# Shaping a helical minibinder against an XRE family regulator

A phenylalanine on the first helix stands out among the lysines and isoleucines at one end of this binding site. The target is an XRE family transcriptional regulator, and the binder is an 87-residue miniprotein that meets it with three helices. Nothing here has been assayed: the structures and all effects on binding are a model's predictions.

Target sequence: MSKIQNFIKKDIEKNPKLKEKYEQASLNLDAAVLVKDMRKDLGMTQVEFAKYVGKPQSTIGRIEAGNMNVSIGLLNEIANRAHRQVKLVLI

Starting binder: STPKEERDARIVADFRRAHLKLVDDAGEEAMAYKREGKTEEVKAVLRELERKGERMAEEMVALGVPGSYLVALQLHKYPQALKKKVL

In silico complex, binder last:
Amino acid sequence: MSKIQNFIKKDIEKNPKLKEKYEQASLNLDAAVLVKDMRKDLGMTQVEFAKYVGKPQSTIGRIEAGNMNVSIGLLNEIANRAHRQVKLVLI
Amino acid sequence: STPKEERDARIVADFRRAHLKLVDDAGEEAMAYKREGKTEEVKAVLRELERKGERMAEEMVALGVPGSYLVALQLHKYPQALKKKVL
């Protein structure tokens, strides 16, 4: 953990443009957590959840792996079918 | 990209996939203990998940694969999110 985090910090110091890449990756993982939590709360596998929210299983898998920049629209579609609401805040 | 870069990326992807499974398994175990009110057992599951993640990171470094921002973020965010859910 700390060794890898130190590499990230040093990479940003060497090339500040990497900061935006890390921030985007962090947001992709935040979305991954949200979608995975909705699925787990319903007690579903990825295949069952994909069918339930009307999306391809591969799409759910990419989101949960943090490999996708999920649009606000897509996140909202998934959340609404899982009986949840999306609220956006700036910190 | 070079053959080494492709091999390194595959190793990172494999590690991330294996870690996601560890998080899923820990989550199921922790939720079961939480439903029974067994808070110390929930904490033990979370500590074991963190320890396994650190071992995986050490193995990746030992293989000579450069640190990955995705691995570091995942090793932090997924266990932290689980902790918030079960504690």

Each trial makes one or two substitutions in the template, the best design so far, and is compared with it.

## The polar rim and its neighbours

Trial 1 makes R16M, and the modelled interface deteriorates. On binder helix 1, Arg16 hydrogen-bonds to the target's Ala65 backbone and to Asn67 in the adjoining loop. Methionine has no side-chain donor and only grazes Ala65, a loss that apparently outweighs new contacts elsewhere with target Lys3 and Phe7.

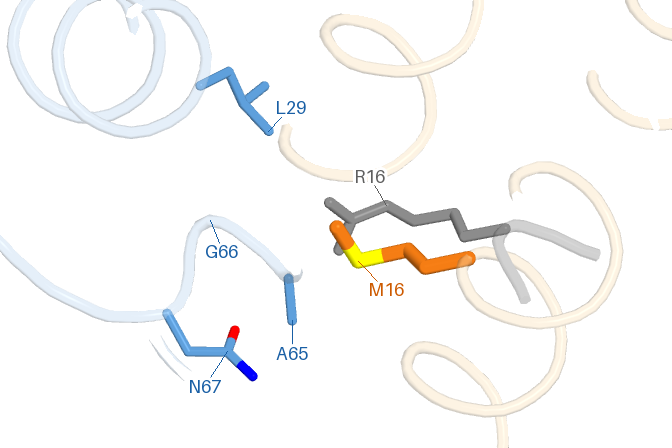
R16M near target Ala65 and Asn67, with the old side chain gray, the new one orange and target residues blue. Each close-up shows one of several predicted models, with close polar atoms joined by dashes; the discussion ignores those that don't recur across predictions.

Trial 2, pairing R16I with L75V, underperforms in silico. Isoleucine rests against target Ala65 but cannot replace arginine's hydrogen bonds, while the valine on helix 3 keeps target Ile4 and loses Met1. The effects are not separated, though the lost hydrogen bonds echo trial 1.

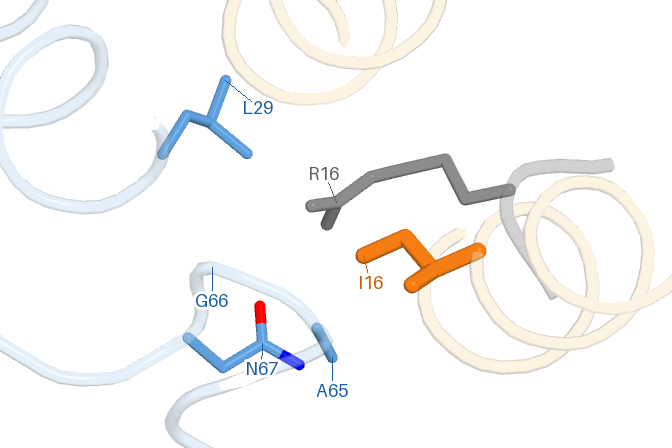
R16I beside target Ala65, Gly66 and Asn67.

With R16Y and K77R in trial 3, the modelled interface deteriorates sharply. In the template, Lys77 on helix 3 hydrogen-bonds to target Ser26, lies against Leu29 and forms a salt bridge with Asp30. The variant cannot be placed reliably, so its contacts are unknown. Disturbing this site and binder Arg16 together may remove too much polar anchoring.

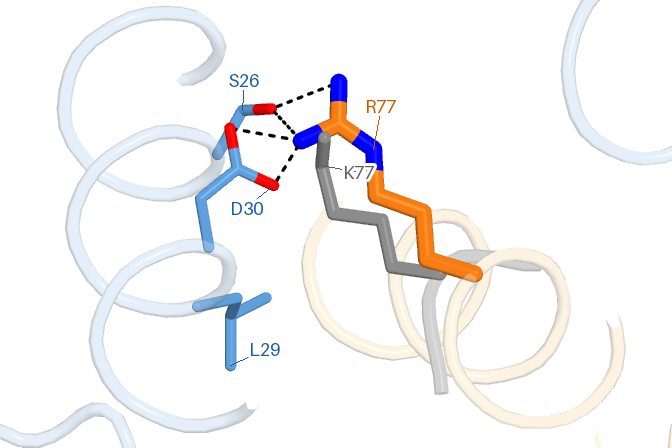
K77R with target Ser26, Leu29 and Asp30.

Trial 4 introduces E54Y on helix 2 and leaves the prediction essentially unchanged. Glutamate's hydrogen bond to the target's Met1 backbone gives way to glancing contact with Met1 and Ile4. Chain ends are often mobile, so that bond may be worth little.

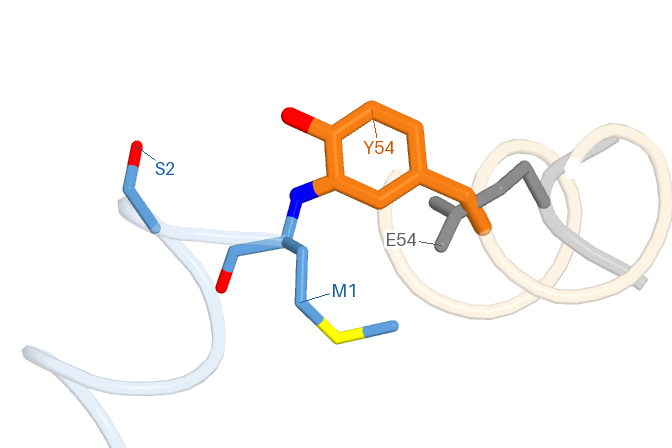
E54Y near target Met1 and Ser2.

In trial 5, K85M underperforms in silico. This lysine, late in helix 3, forms a salt bridge with target Asp41, whereas methionine leans against Asp37 and Lys40. Nonpolar contact seems a poor exchange for a complementary charge beside these aspartates.

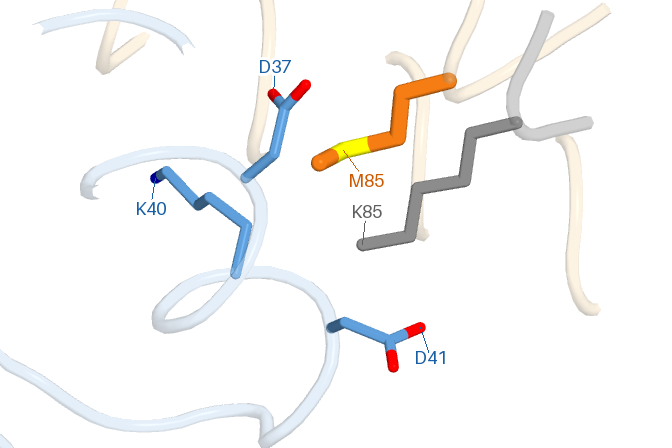
K85M with target Asp37, Lys40 and Asp41.

## The middle of helix 3

Trial 6 makes A72L, which outperforms the template in silico by a wide margin and is carried forward. Alanine touches target Ile4 and Ile8; leucine reaches Phe7 and Ile8. Binder helix 2 also gains contacts, Glu54 with target Lys3 and Ile4, and Ala57 with target Phe7. The larger side chain probably fills hydrophobic space that a methyl group leaves open.

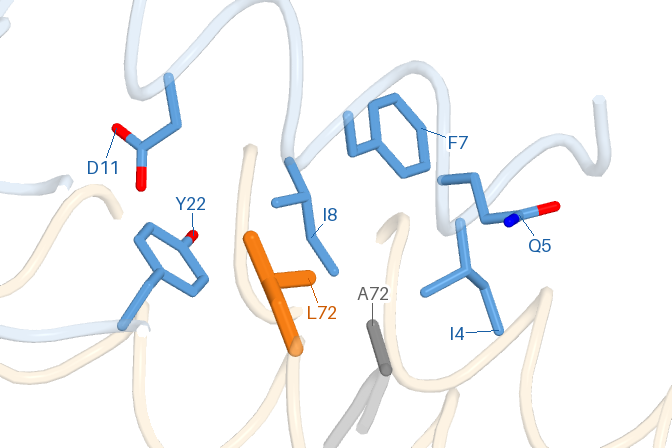
A72L among target Ile4, Phe7 and Ile8.

Next door, trial 7 makes L73M, and the modelled interface improves, so Met73 joins the template. Both side chains contact target Tyr22, Ala25, Ser26 and Leu29, although binder Gln74 now meets Leu29 too. The contacts explain little, but unbranched, flexible methionine may follow this surface more closely.

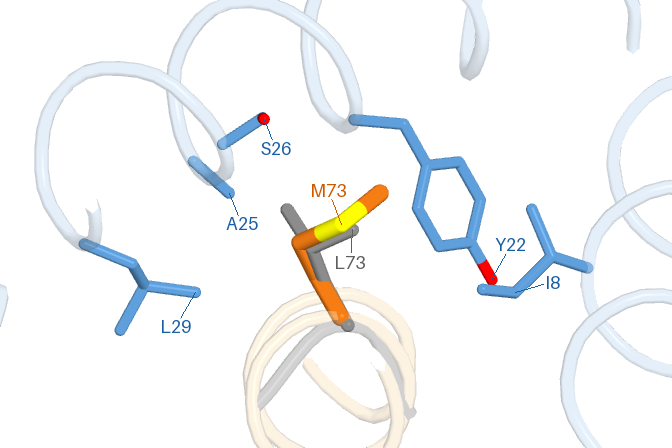
L73M facing target Tyr22, Ala25, Ser26 and Leu29.

Trial 8 combines E54A with M73I and performs on a par with the template in silico. Alanine keeps only faint contact with target Lys3 and Ile4, while isoleucine retains Tyr22, Ser26 and Leu29 but loses Ala25. Both positions appear tolerant, unless opposing effects cancel. Neither substitution is kept.

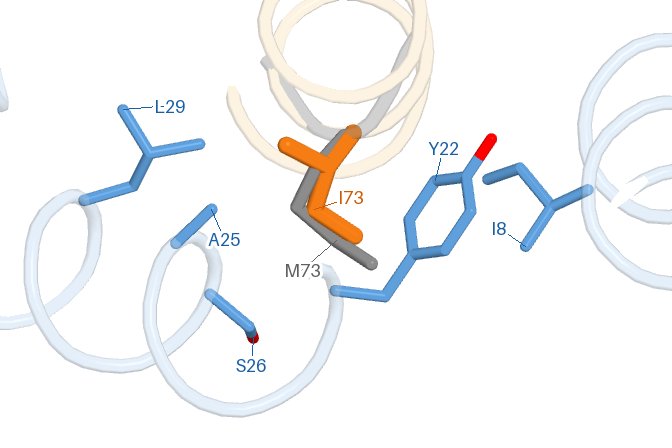
M73I alongside target Tyr22, Ala25, Ser26 and Leu29.

When trial 9 introduces L75F, the modelled interface deteriorates. Either side chain lies against target Ile4, and binder Leu72 even recovers a contact with target Phe7 that the current template lacks. The contacts do not explain the decline; the rigid ring may be awkward to accommodate.

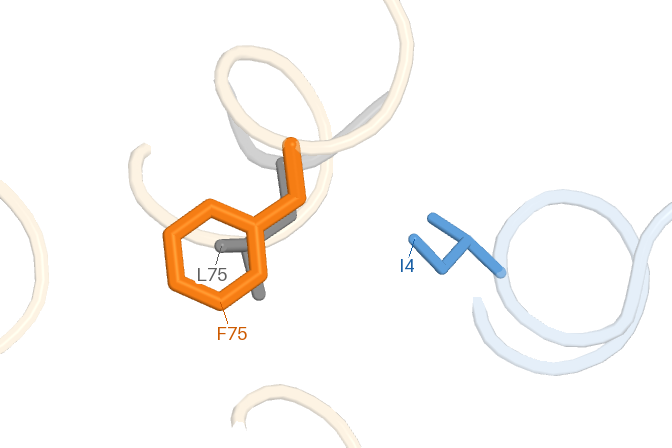
L75F next to target Ile4.

D24S and L72G, together in trial 10, underperform badly in silico. On helix 1, serine gives up aspartate's salt bridge with target Lys36 and finds no lasting partner. Glycine only skims target Ile4 and Ile8, where leucine sat against Ile8, and it also tends to destabilize helices. Either substitution could contribute to the drop.

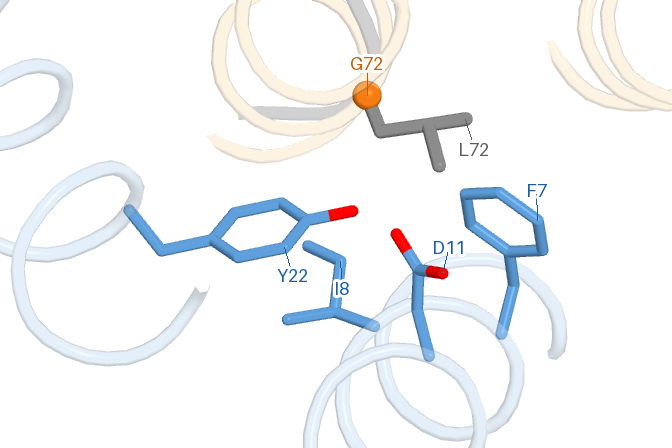
L72G with target Phe7, Ile8, Asp11 and Tyr22.

## The flanks of the interface

Trial 11 makes V61I on helix 2, with no appreciable change in the modelled interface, and Val61 stays. Both side chains meet target Phe7, so the extra carbon seems to add little.

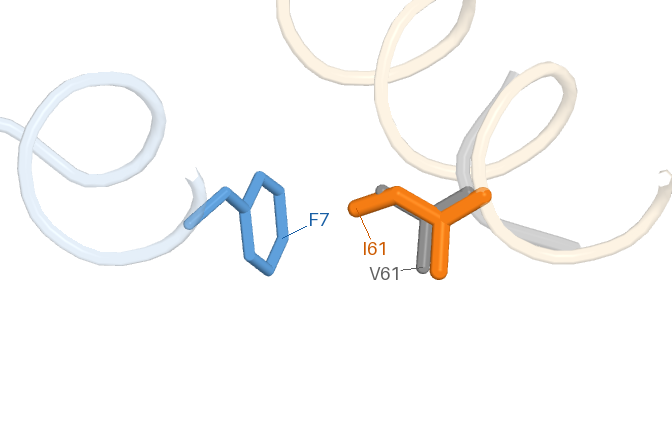
V61I beside target Phe7.

Trial 12 joins L20M to Y78L, and the pair outperforms the template in silico. On helix 1, leucine had only brushed target Lys36, whereas methionine settles against Ala65. On helix 3, the new leucine loses tyrosine's hydrogen bond to the target's Glu64 backbone and most of its contact with Leu29 and Val33. Better packing by methionine or relief of crowding around the ring could be responsible, but neither is isolated. Both substitutions are carried forward.

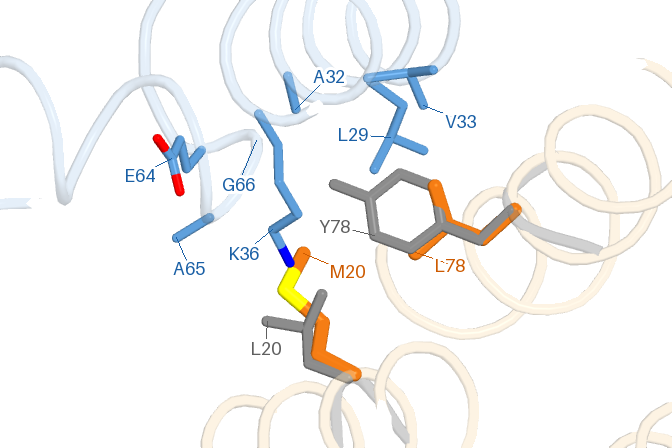
Y78L and L20M with target Leu29, Val33, Lys36, Glu64 and Ala65.

The substitution in trial 13, E58D on helix 2, is neutral in silico and is not adopted. Aspartate preserves the salt bridge with target Lys3 but lacks glutamate's packing against Lys3 and Phe7. Charge may matter more than length here.

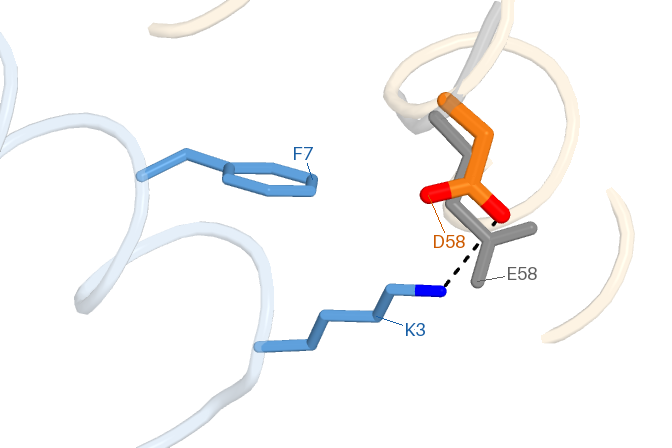
E58D near target Lys3 and Phe7.

## Around the target's amino-terminal helices

In trial 14, E58W accompanies Y69V, and the modelled interface deteriorates. Tryptophan keeps contact with target Phe7 but forfeits the Lys3 salt bridge. Early in helix 3, valine retains tyrosine's contacts with target Lys21 and Tyr22 but falls short of Ala25. The cost may lie in the lost charge, the smaller contact surface or both.

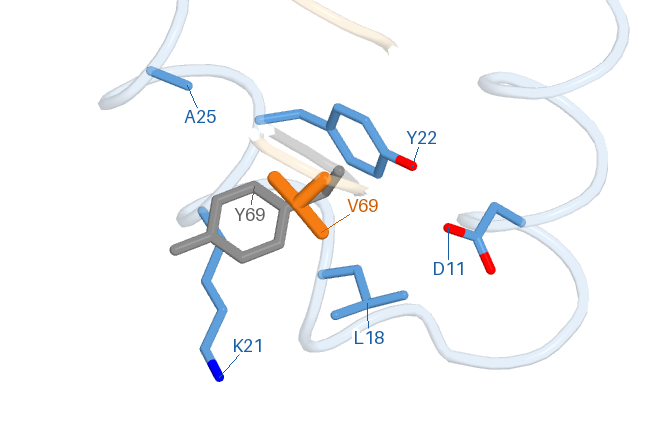
Y69V with target Lys21, Tyr22 and Ala25.

Trial 15 couples Y69S with L72F and underperforms in silico. Of tyrosine's partners, serine keeps only target Tyr22. Phenylalanine adds target Phe7 to leucine's contact with Ile8, and binder Leu70 picks up target Ala25, evidently without compensating. Trials 14 and 15 both suggest a role for the binder's Tyr69 ring, though neither tests it alone.

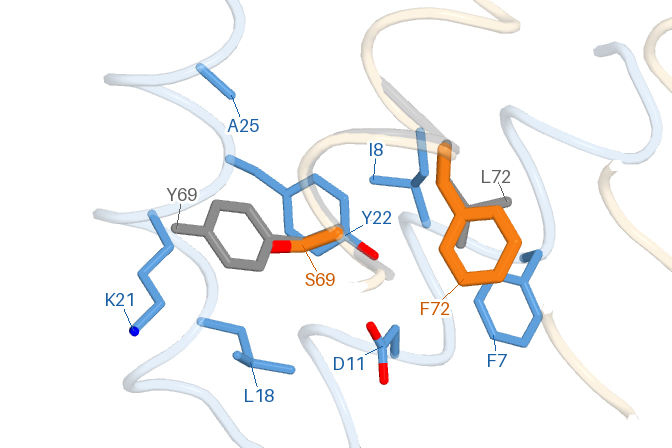
L72F and Y69S among target Phe7, Ile8, Lys21, Tyr22 and Ala25.

After L75A in trial 16, the modelled interface holds steady, and the template keeps Leu75. Alanine scarcely reaches leucine's partner, target Ile4, while binder Leu78 gains contact with target Leu29. Read with trial 9, this suggests that position 75 tolerates shrinking better than added bulk.

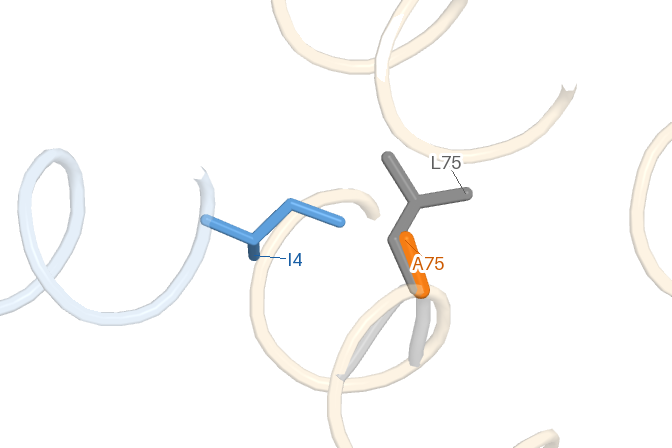
L75A beside target Ile4.

Trial 17 makes M20V and V61Y, which roughly match the template in silico and are not retained. Valine loses methionine's contact with target Ala65 and merely grazes Lys36. Tyrosine maintains the contact with target Phe7 and adds a hydrogen bond to Lys14. A loss and a gain may cancel, or both may be small.

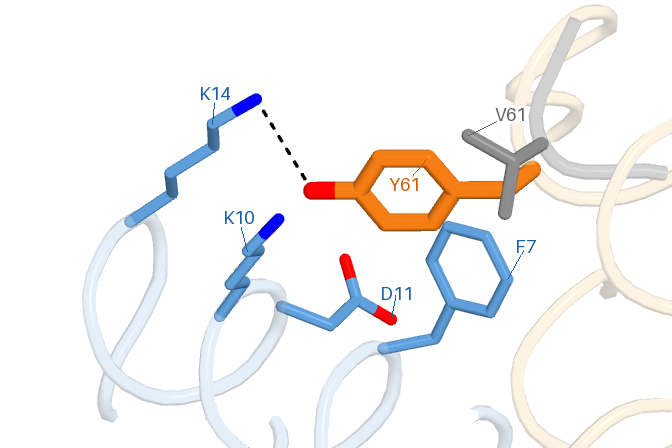
V61Y with target Phe7 and Lys14.

## The interface as a whole

The best design is the template from trial 12. It carries L20M, A72L, L73M and Y78L, and it far outperforms the starting binder in silico.

Final binder: STPKEERDARIVADFRRAHMKLVDDAGEEAMAYKREGKTEEVKAVLRELERKGERMAEEMVALGVPGSYLVLMQLHKLPQALKKKVL

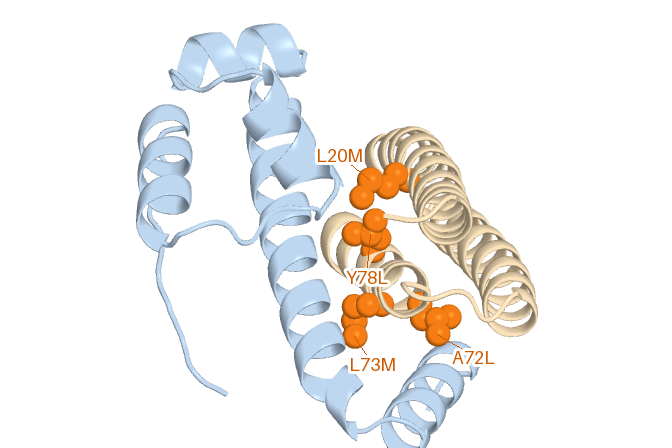
The final complex, with the target pale blue, the binder pale orange and the side chains that differ from the start as orange spheres.

The predictions favor a hydrophobic centre on binder helix 3. Leucine at position 72, beside target Phe7 and Ile8, has the strongest support, followed by methionine at 73 along the target helix from Tyr22 to Leu29. Tyrosine at binder position 69 appears useful, while methionine at 20 and leucine at 78 are supported only as a pair.

Around that centre, the predictions favor complementary polar groups: binder Arg16 donating hydrogen bonds to target Ala65 and Asn67, and binder Lys85 near target Asp37 and Asp41. Paired substitutions give less direct support to the binder's Lys77, Asp24 and an acid at 58, which face target Asp30, Lys36 and Lys3 respectively.

Binder positions 54 and 61 appear permissive. The changes to avoid, on these predictions, are removing the charge at 16 or 85, placing phenylalanine at 75 and, less certainly, shrinking the side chain at 69 or reducing 72 to glycine.